# Tuning an antibody Fv against the S1 domain of exoribonuclease 2

The target was the S1 motif domain of exoribonuclease 2 from Vibrio vulnificus.

Target sequence: QTLFTGEIFDINRAGMRIRLLENGAAAFIPGSLIIDNKERIECNGDLGTVSIDKEVVYKLGDVLEVVLADVNQENRSLVAKPT

Starting Fv, with VH and VL each numbered sequentially: VH: EVQLQESGPSLVKPSQTLSLTCSVTGDSITSDSWSWIRKFPGNKLEYMGYISKSGLTYYHPSLKSRISITRDTSKNQYYLQLNSVTTEDTATYYCARYLLDYWGQGTSVTVSS VL: DIVLTQSPATLSVTPGDSVSLSCRASQSVFMILHWYQQKSHESPRLLIKYIFFRVSGIPSRFSGSGSGTDFTLSINSVETEDFGMYFCQQEVLNDVTFGGGTKLEIK

The predicted pose of the binder on its target:
Amino acid sequence: QTLFTGEIFDINRAGMRIRLLENGAAAFIPGSLIIDNKERIECNGDLGTVSIDKEVVYKLGDVLEVVLADVNQENRSLVAKPT
Amino acid sequence: EVQLQESGPSLVKPSQTLSLTCSVTGDSITSDSWSWIRKFPGNKLEYMGYISKSGLTYYHPSLKSRISITRDTSKNQYYLQLNSVTTEDTATYYCARYLLDYWGQGTSVTVSS
Amino acid sequence: DIVLTQSPATLSVTPGDSVSLSCRASQSVFMILHWYQQKSHESPRLLIKYIFFRVSGIPSRFSGSGSGTDFTLSINSVETEDFGMYFCQQEVLNDVTFGGGTKLEIK
Repeated sequence: QTLFTGEIFDINRAGMRIRLLENGAAAFIPGSLIIDNKERIECNGDLGTVSIDKEVVYKLGDVLEVVLADVNQENRSLVAKPT
Repeated sequence: EVQLQESGPSLVKPSQTLSLTCSVTGDSITSDSWSWIRKFPGNKLEYMGYISKSGLTYYHPSLKSRISITRDTSKNQYYLQLNSVTTEDTATYYCARYLLDYWGQGTSVTVSS
Repeated sequence: DIVLTQSPATLSVTPGDSVSLSCRASQSVFMILHWYQQKSHESPRLLIKYIFFRVSGIPSRFSGSGSGTDFTLSINSVETEDFGMYFCQQEVLNDVTFGGGTKLEIK
């Protein structure tokens, strides 16, 4: 699996979007790929934060390591997940 | 390849507990999270809940008072219990991997006196 | 719950026709919209995840489009094996719901 580094530029109720530092591509990280028990996670677009067990774990501008989960070459869409 | 197979009774009387088993092969159930879904007559699908990789559960709010999802990692199986069933629980029940990419074949359950 | 409304309920076509199936959400589901096929006496089969991403083994005649609240599954040149039910599904965190389905049937 190839590792990428992403900078979070958008957070919404469904997850977060990152820009990959290696190539400038955008990827979506759905909340379900952040943690497998979704009762524990809150993605708050108004605050720009992702919390697990009410503790902020990601915020806008944070950098994280990811792997690509899905690639659509026709429209250049990417889905990623944290390592 | 991951394969899932539901088993259990096809007929349950009202007020009893529906108990179903999902047998998983091709992967350890501790490596993923696992769901139950049902399809009512008339093709309405309802997501019931899951048991996570670590053993934590989620249940749909409408079922939360009477549903239980458990597992036995030594048998590589996970289970659905639905208490106090009524005829409205008549459905085909499916087990599926958490991301709903692998499904069992389904088992038809009728709730009738 | 986020309600997904699929239209039409039934779509009757001849093999070779191209079709579009609609799924509309009562509020934004962002990219978290998936499509399933279910043929008679079979379990659901995941076709497309996250609006656009065909699952491995799914023919290229299937494609997805849309954003936010309006989504479309397109089938170019329907084949006889494509007849059956199609469901959309969203999973914004723990709010997991399915659409009511579209039946694709032979004219």

Every structure and effect described here came from computational prediction, and none was measured.

## The VL loops and neighbouring framework

Introducing VL I32A/F52N into the binder increased its predicted affinity for the target. VL I32 had rested against target A14, F28 and P30, whereas alanine only grazed A14, and VL Y50 now reached F28. At VL 52, asparagine gave up the ring's contact with target N75, kept the backbone hydrogen bond to target N72 and added a side-chain bond to it. Either mutation could explain the gain, and this candidate became the running best.

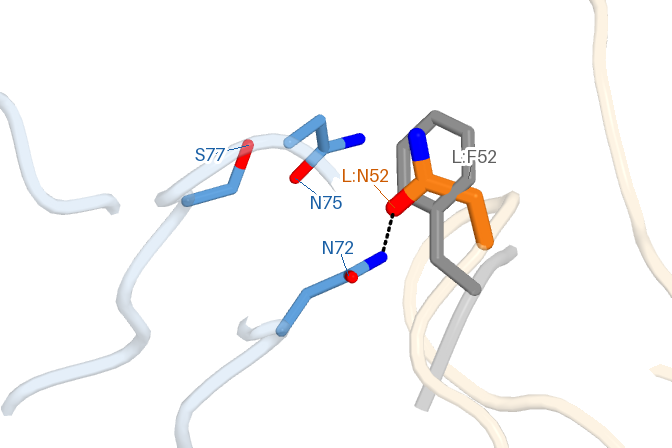
VL F52N beside target N72, N75 and S77, with the old side chain in gray, the new one in orange and target residues in blue. These views use one predicted model apiece and draw its polar contacts as dashes; the description keeps to bonds found in a majority of the models.

It would seem that VL K49Y/N52Q/N94W left predicted affinity far lower. In the running best, VL K49 formed a salt bridge with target D70, VL N52 bonded to target N72, and VL N94 bonded to the backbone of target K38. The candidate could not be placed reliably, so lost charge and added bulk were only possible causes. It was dropped.

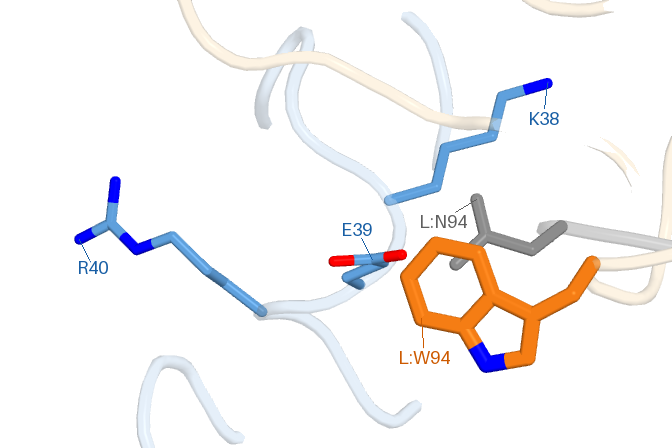
VL N94W, laid onto the earlier design's pose, near target K38, E39 and R40.

## The aromatic contacts and the bridge to target D70

Basically, VH Y98R with VL Q27Y/F53A pushed predicted binding sharply downward. VH Y98 had lain against target S32, D36 and K38, and VL Q27 had hydrogen-bonded to target R13. VL F53 had covered the target's strands at D70 to N72 and S77 to V79, a surface alanine is probably too small to span. No dependable pose emerged to separate these effects, and the running best stood.

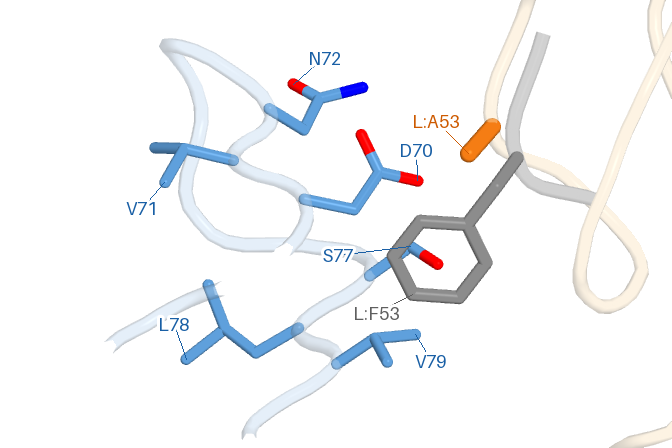
VL F53A against target D70, V71, N72, S77, L78 and V79.

Introducing VL K49G alone greatly decreased predicted affinity. This framework lysine had leaned on target D70 and paired with its negative charge, and glycine has no side chain to do either. The lost salt bridge was a likely cause, although glycine may also have loosened the backbone. The candidate had no trustworthy pose and was set aside.

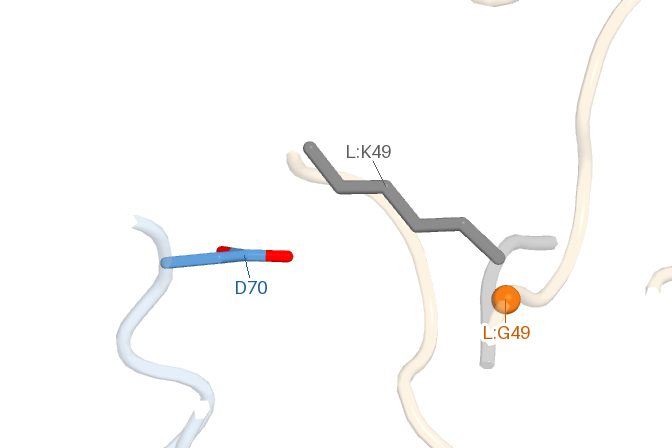
VL K49G next to target D70.

It would seem that VH Y98P/L99P with VL K49A left modelled affinity much lower. The mutations removed the tyrosine beside target S32, D36 and K38, the leucine touching target L33, and again the partner of target D70. Consecutive prolines may also have distorted CDR-H3, but the model could not settle on a complex. None was kept.

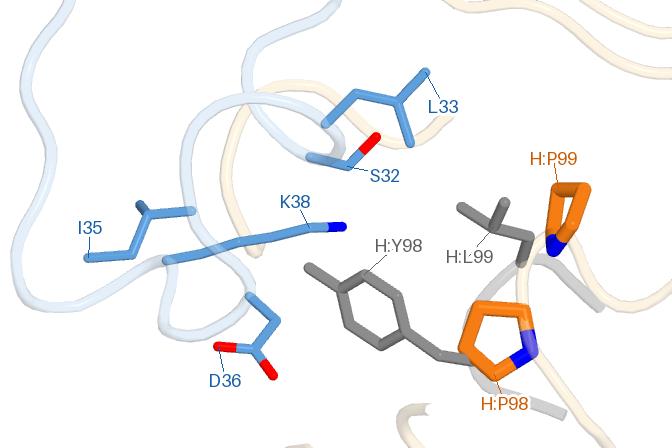
VH Y98P/L99P, laid onto the earlier design's pose, with target S32, L33, I35, D36 and K38.

## CDR-H2, CDR-L1 and CDR-L2

Basically, VH L56F with VL F30L pushed computed binding downward. VH L56 had only brushed target N37, while phenylalanine sat against N37 and E39, and nearby VH Y50 lost its packing against N37. At VL 30, leucine kept target N12 and A14 but exchanged R13 for F28. New contacts appeared elsewhere too, so the contacts did not readily explain the decline. The running best was retained.

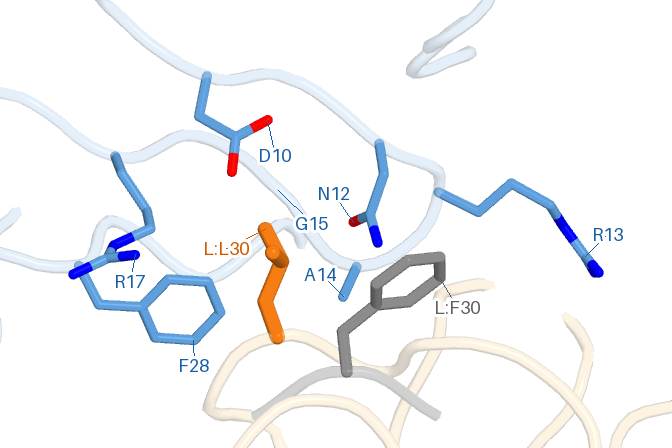
VL F30L among target residues including N12, R13, A14 and F28.

Introducing VL F53K/R54L steeply decreased expected affinity. A flexible, charged lysine replaced the ring lying across target V71, L78 and V79, and leucine could not reproduce the salt bridge from VL R54 to target E74. Either loss might have mattered, but the bound arrangement was uncertain. The pair was discarded.

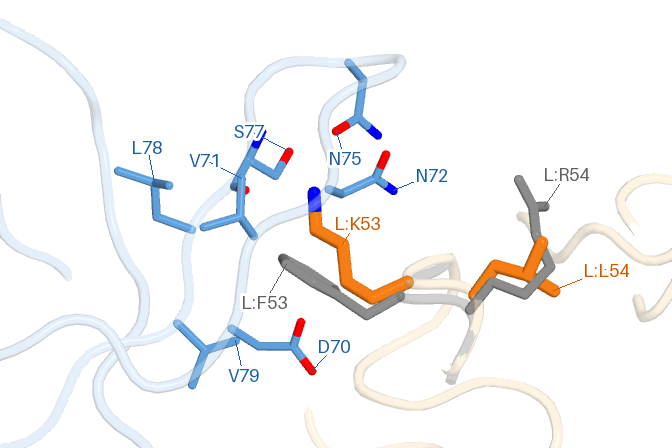
VL F53K/R54L, laid onto the earlier design's pose, near target D70 to N72, N75 and S77 to V79.

It would seem that VL V29S left predicted affinity far lower. The valine had scarcely reached target A14, so direct contact hardly accounted for the drop, and the candidate had no reliable pose. A hydrophobic residue here may support the shape of CDR-L1 in a way that small, polar serine cannot. Valine stayed.

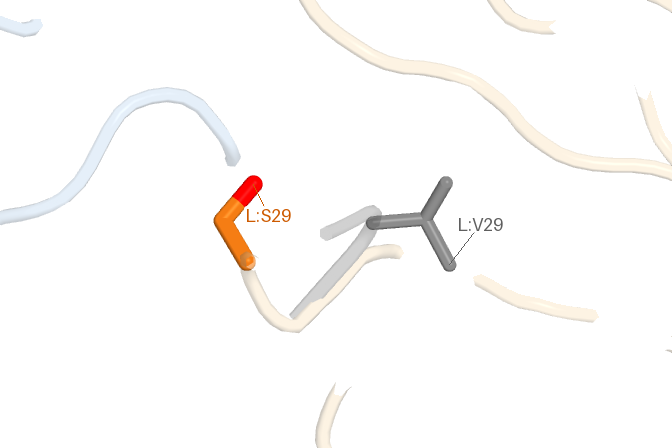
VL V29S, laid onto the earlier design's pose, with no target residue close enough to be drawn.

## The VH tyrosines and the VL loops

Basically, VH Y50I/Y98P pushed modelled binding a long way down. VH Y50 had pressed against target N37 and bonded to the backbone of K38, while VH Y98 had met target S32, D36 and K38. Neither replacement held a steady contact, and the pose shifted. This polar stretch appeared to suit tyrosine, which offers both a broad ring and a hydroxyl. Both tyrosines were retained.

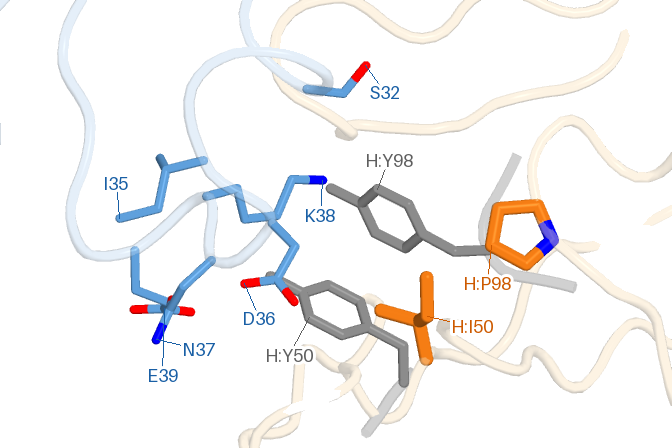
VH Y50I/Y98P with target S32 and I35 to E39.

Introducing VL F53W/R54Y/L93T greatly decreased predicted affinity. Tryptophan kept VL 53 aromatic but may have been too bulky for the patch around target V71 and V79. Tyrosine removed the charge facing target E74, and threonine altered a residue whose backbone had bonded to target K38. With no credible pose, the cause remained open, and the candidate was dropped.

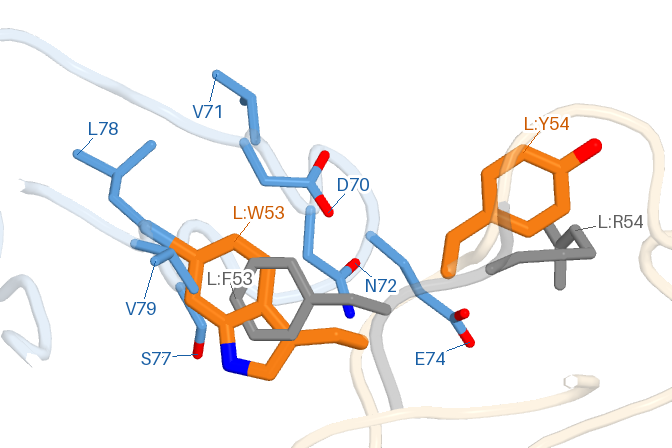
VL F53W/R54Y beside target D70 to N72, E74 and S77 to V79.

It would seem that VL V29I left predicted affinity higher. Isoleucine made only glancing contact with target N12, A14 and F28, but its surroundings changed. The VL S28 backbone bonded to target N12, VL F30 reached target D10, and VH K64 formed a salt bridge with target E39. In exchange, VL Q27 and F30 let go of target R13, and VL R54 lost target E74. Together with the serine result, this suggested that hydrophobic bulk at VL 29 helped position the loop. The candidate became the running best.

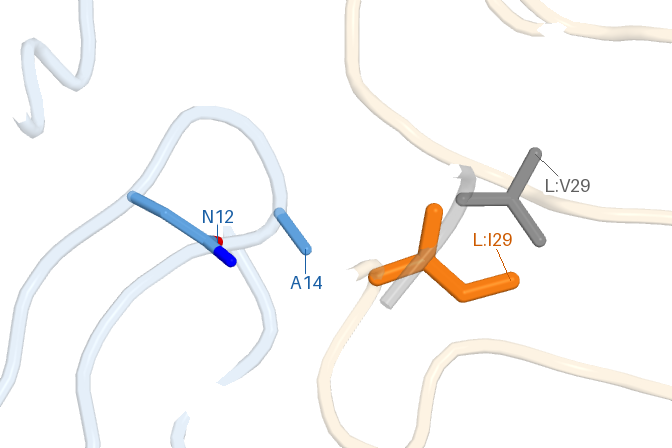
VL V29I near target N12 and A14.

## CDR-L3 and the VH loops facing target D36 and N37

Basically, VL V92A moved predicted binding almost nowhere. Alanine touched target R13 and A14 just as valine had, suggesting that the extra methyl groups contributed little. The running best kept valine.

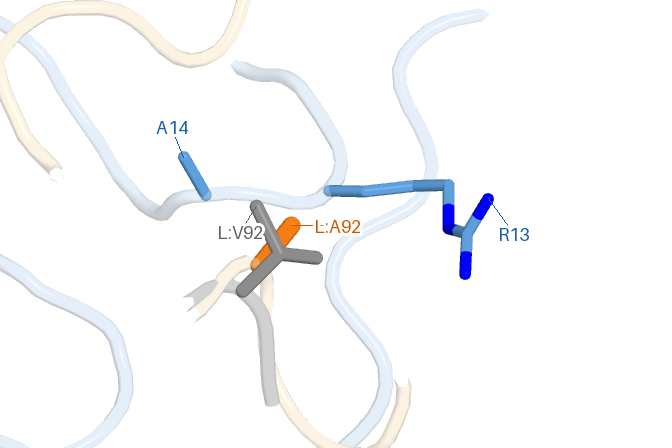
VL V92A against target R13 and A14.

Introducing VH S33K increased computed affinity. In the running best, the serine had no consistent contact with the target, whereas lysine hydrogen-bonded to the backbone of target D36. VL L93 also gained contact with target K38. Lysine's length probably let it cross the gap, and its positive charge may have suited the nearby aspartate. The mutation was carried forward.

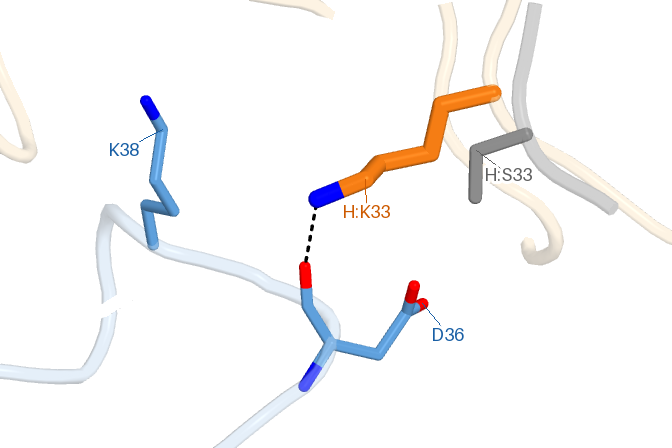
VH S33K beside target D36 and K38.

It would seem that VL V92A/L93G/N94D left modelled affinity higher. VL L93 had nestled against target G31, K38, I41 and C43, while glycine instead used its backbone to bond to target K38 and the backbone of target R13. VL A92 retained target R13 and A14, VL D94 touched the target only lightly, as asparagine had, and VH Y50 gained packing against target N37. Glycine's flexibility may have allowed the new bonds, but only V92A had been tried alone, with little effect. All three mutations entered the running best.

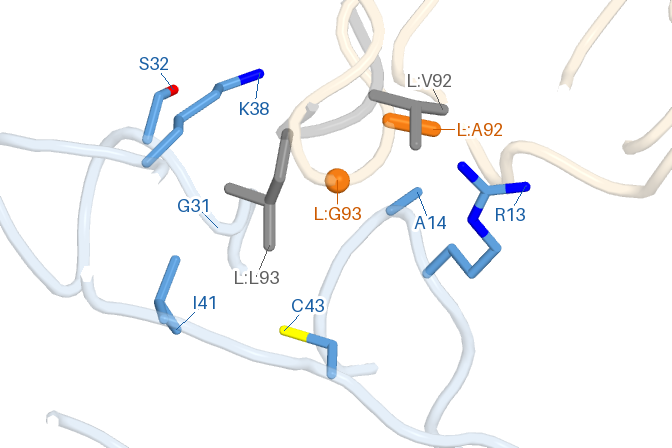
VL V92A/L93G with target residues including R13, A14, G31, K38 and I41.

Basically, VH L56E left predicted binding about where it was. Leucine had lain against target N37 and R40, which glutamate merely skimmed, forming no salt bridge with the arginine. VH K53 gained contact with target D36 and VL D94 paired with target R13, while hydrogen bonds from VH K33 to target S32 and from VH T57 to target N37 disappeared. These changes may have cancelled out, and the mutation was not kept.

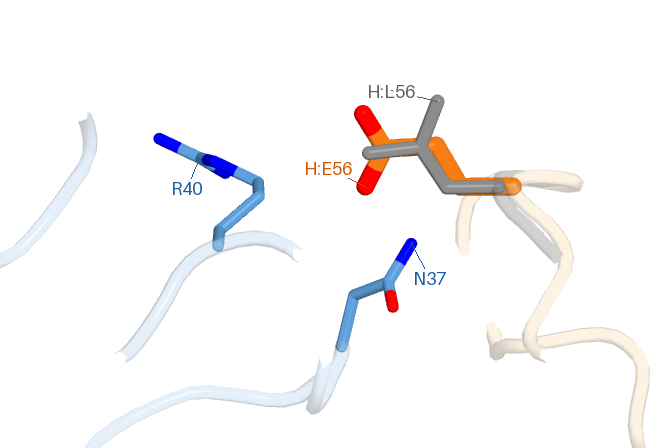
VH L56E next to target N37 and R40.

## The whole interface

The best design overall carried VH S33K and VL V29I/I32A/F52N/V92A/L93G/N94D. It was predicted to bind far better than the starting Fv, with a confidently modelled interface.

Final sequence: VH: EVQLQESGPSLVKPSQTLSLTCSVTGDSITSDKWSWIRKFPGNKLEYMGYISKSGLTYYHPSLKSRISITRDTSKNQYYLQLNSVTTEDTATYYCARYLLDYWGQGTSVTVSS VL: DIVLTQSPATLSVTPGDSVSLSCRASQSIFMALHWYQQKSHESPRLLIKYINFRVSGIPSRFSGSGSGTDFTLSINSVETEDFGMYFCQQEAGDDVTFGGGTKLEIK

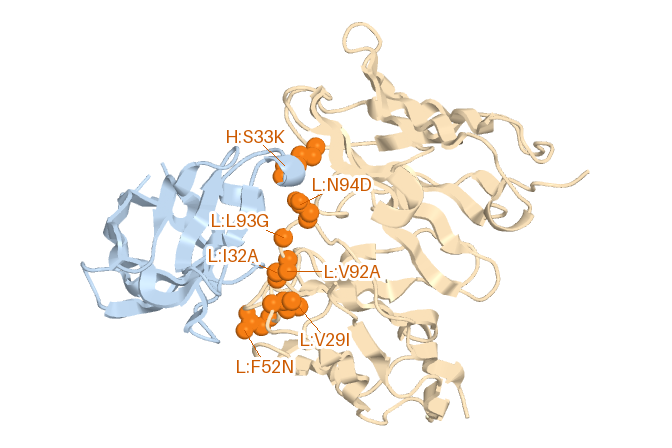
The final complex, with the target in pale blue, the binder in pale orange and side chains that differ from the start as orange spheres.

Along the target's strands from D70 to V79, the predictions favored a positive charge at VL 49, phenylalanine at VL 53 and a hydrogen-bonding asparagine at VL 52. Only the lysine was tested in isolation. Near target N12, A14 and F28, they favored hydrophobic isoleucine at VL 29 and, on the evidence of combined mutations, an aromatic ring at VL 30 and a small residue at VL 32.

Around target S32 to K38, the preferred design had a long hydrogen-bond donor at VH 33, tyrosines at VH 50 and 98, and a CDR-L3 with small side chains at VL 92 and 93 that bonded through its backbone. VL 92 and VH 56 each tolerated a substitution on its own. The predictions argued against removing VL K49 or putting serine at VL 29, and against combinations that replaced VL F53, removed those VH tyrosines or placed proline in CDR-H3.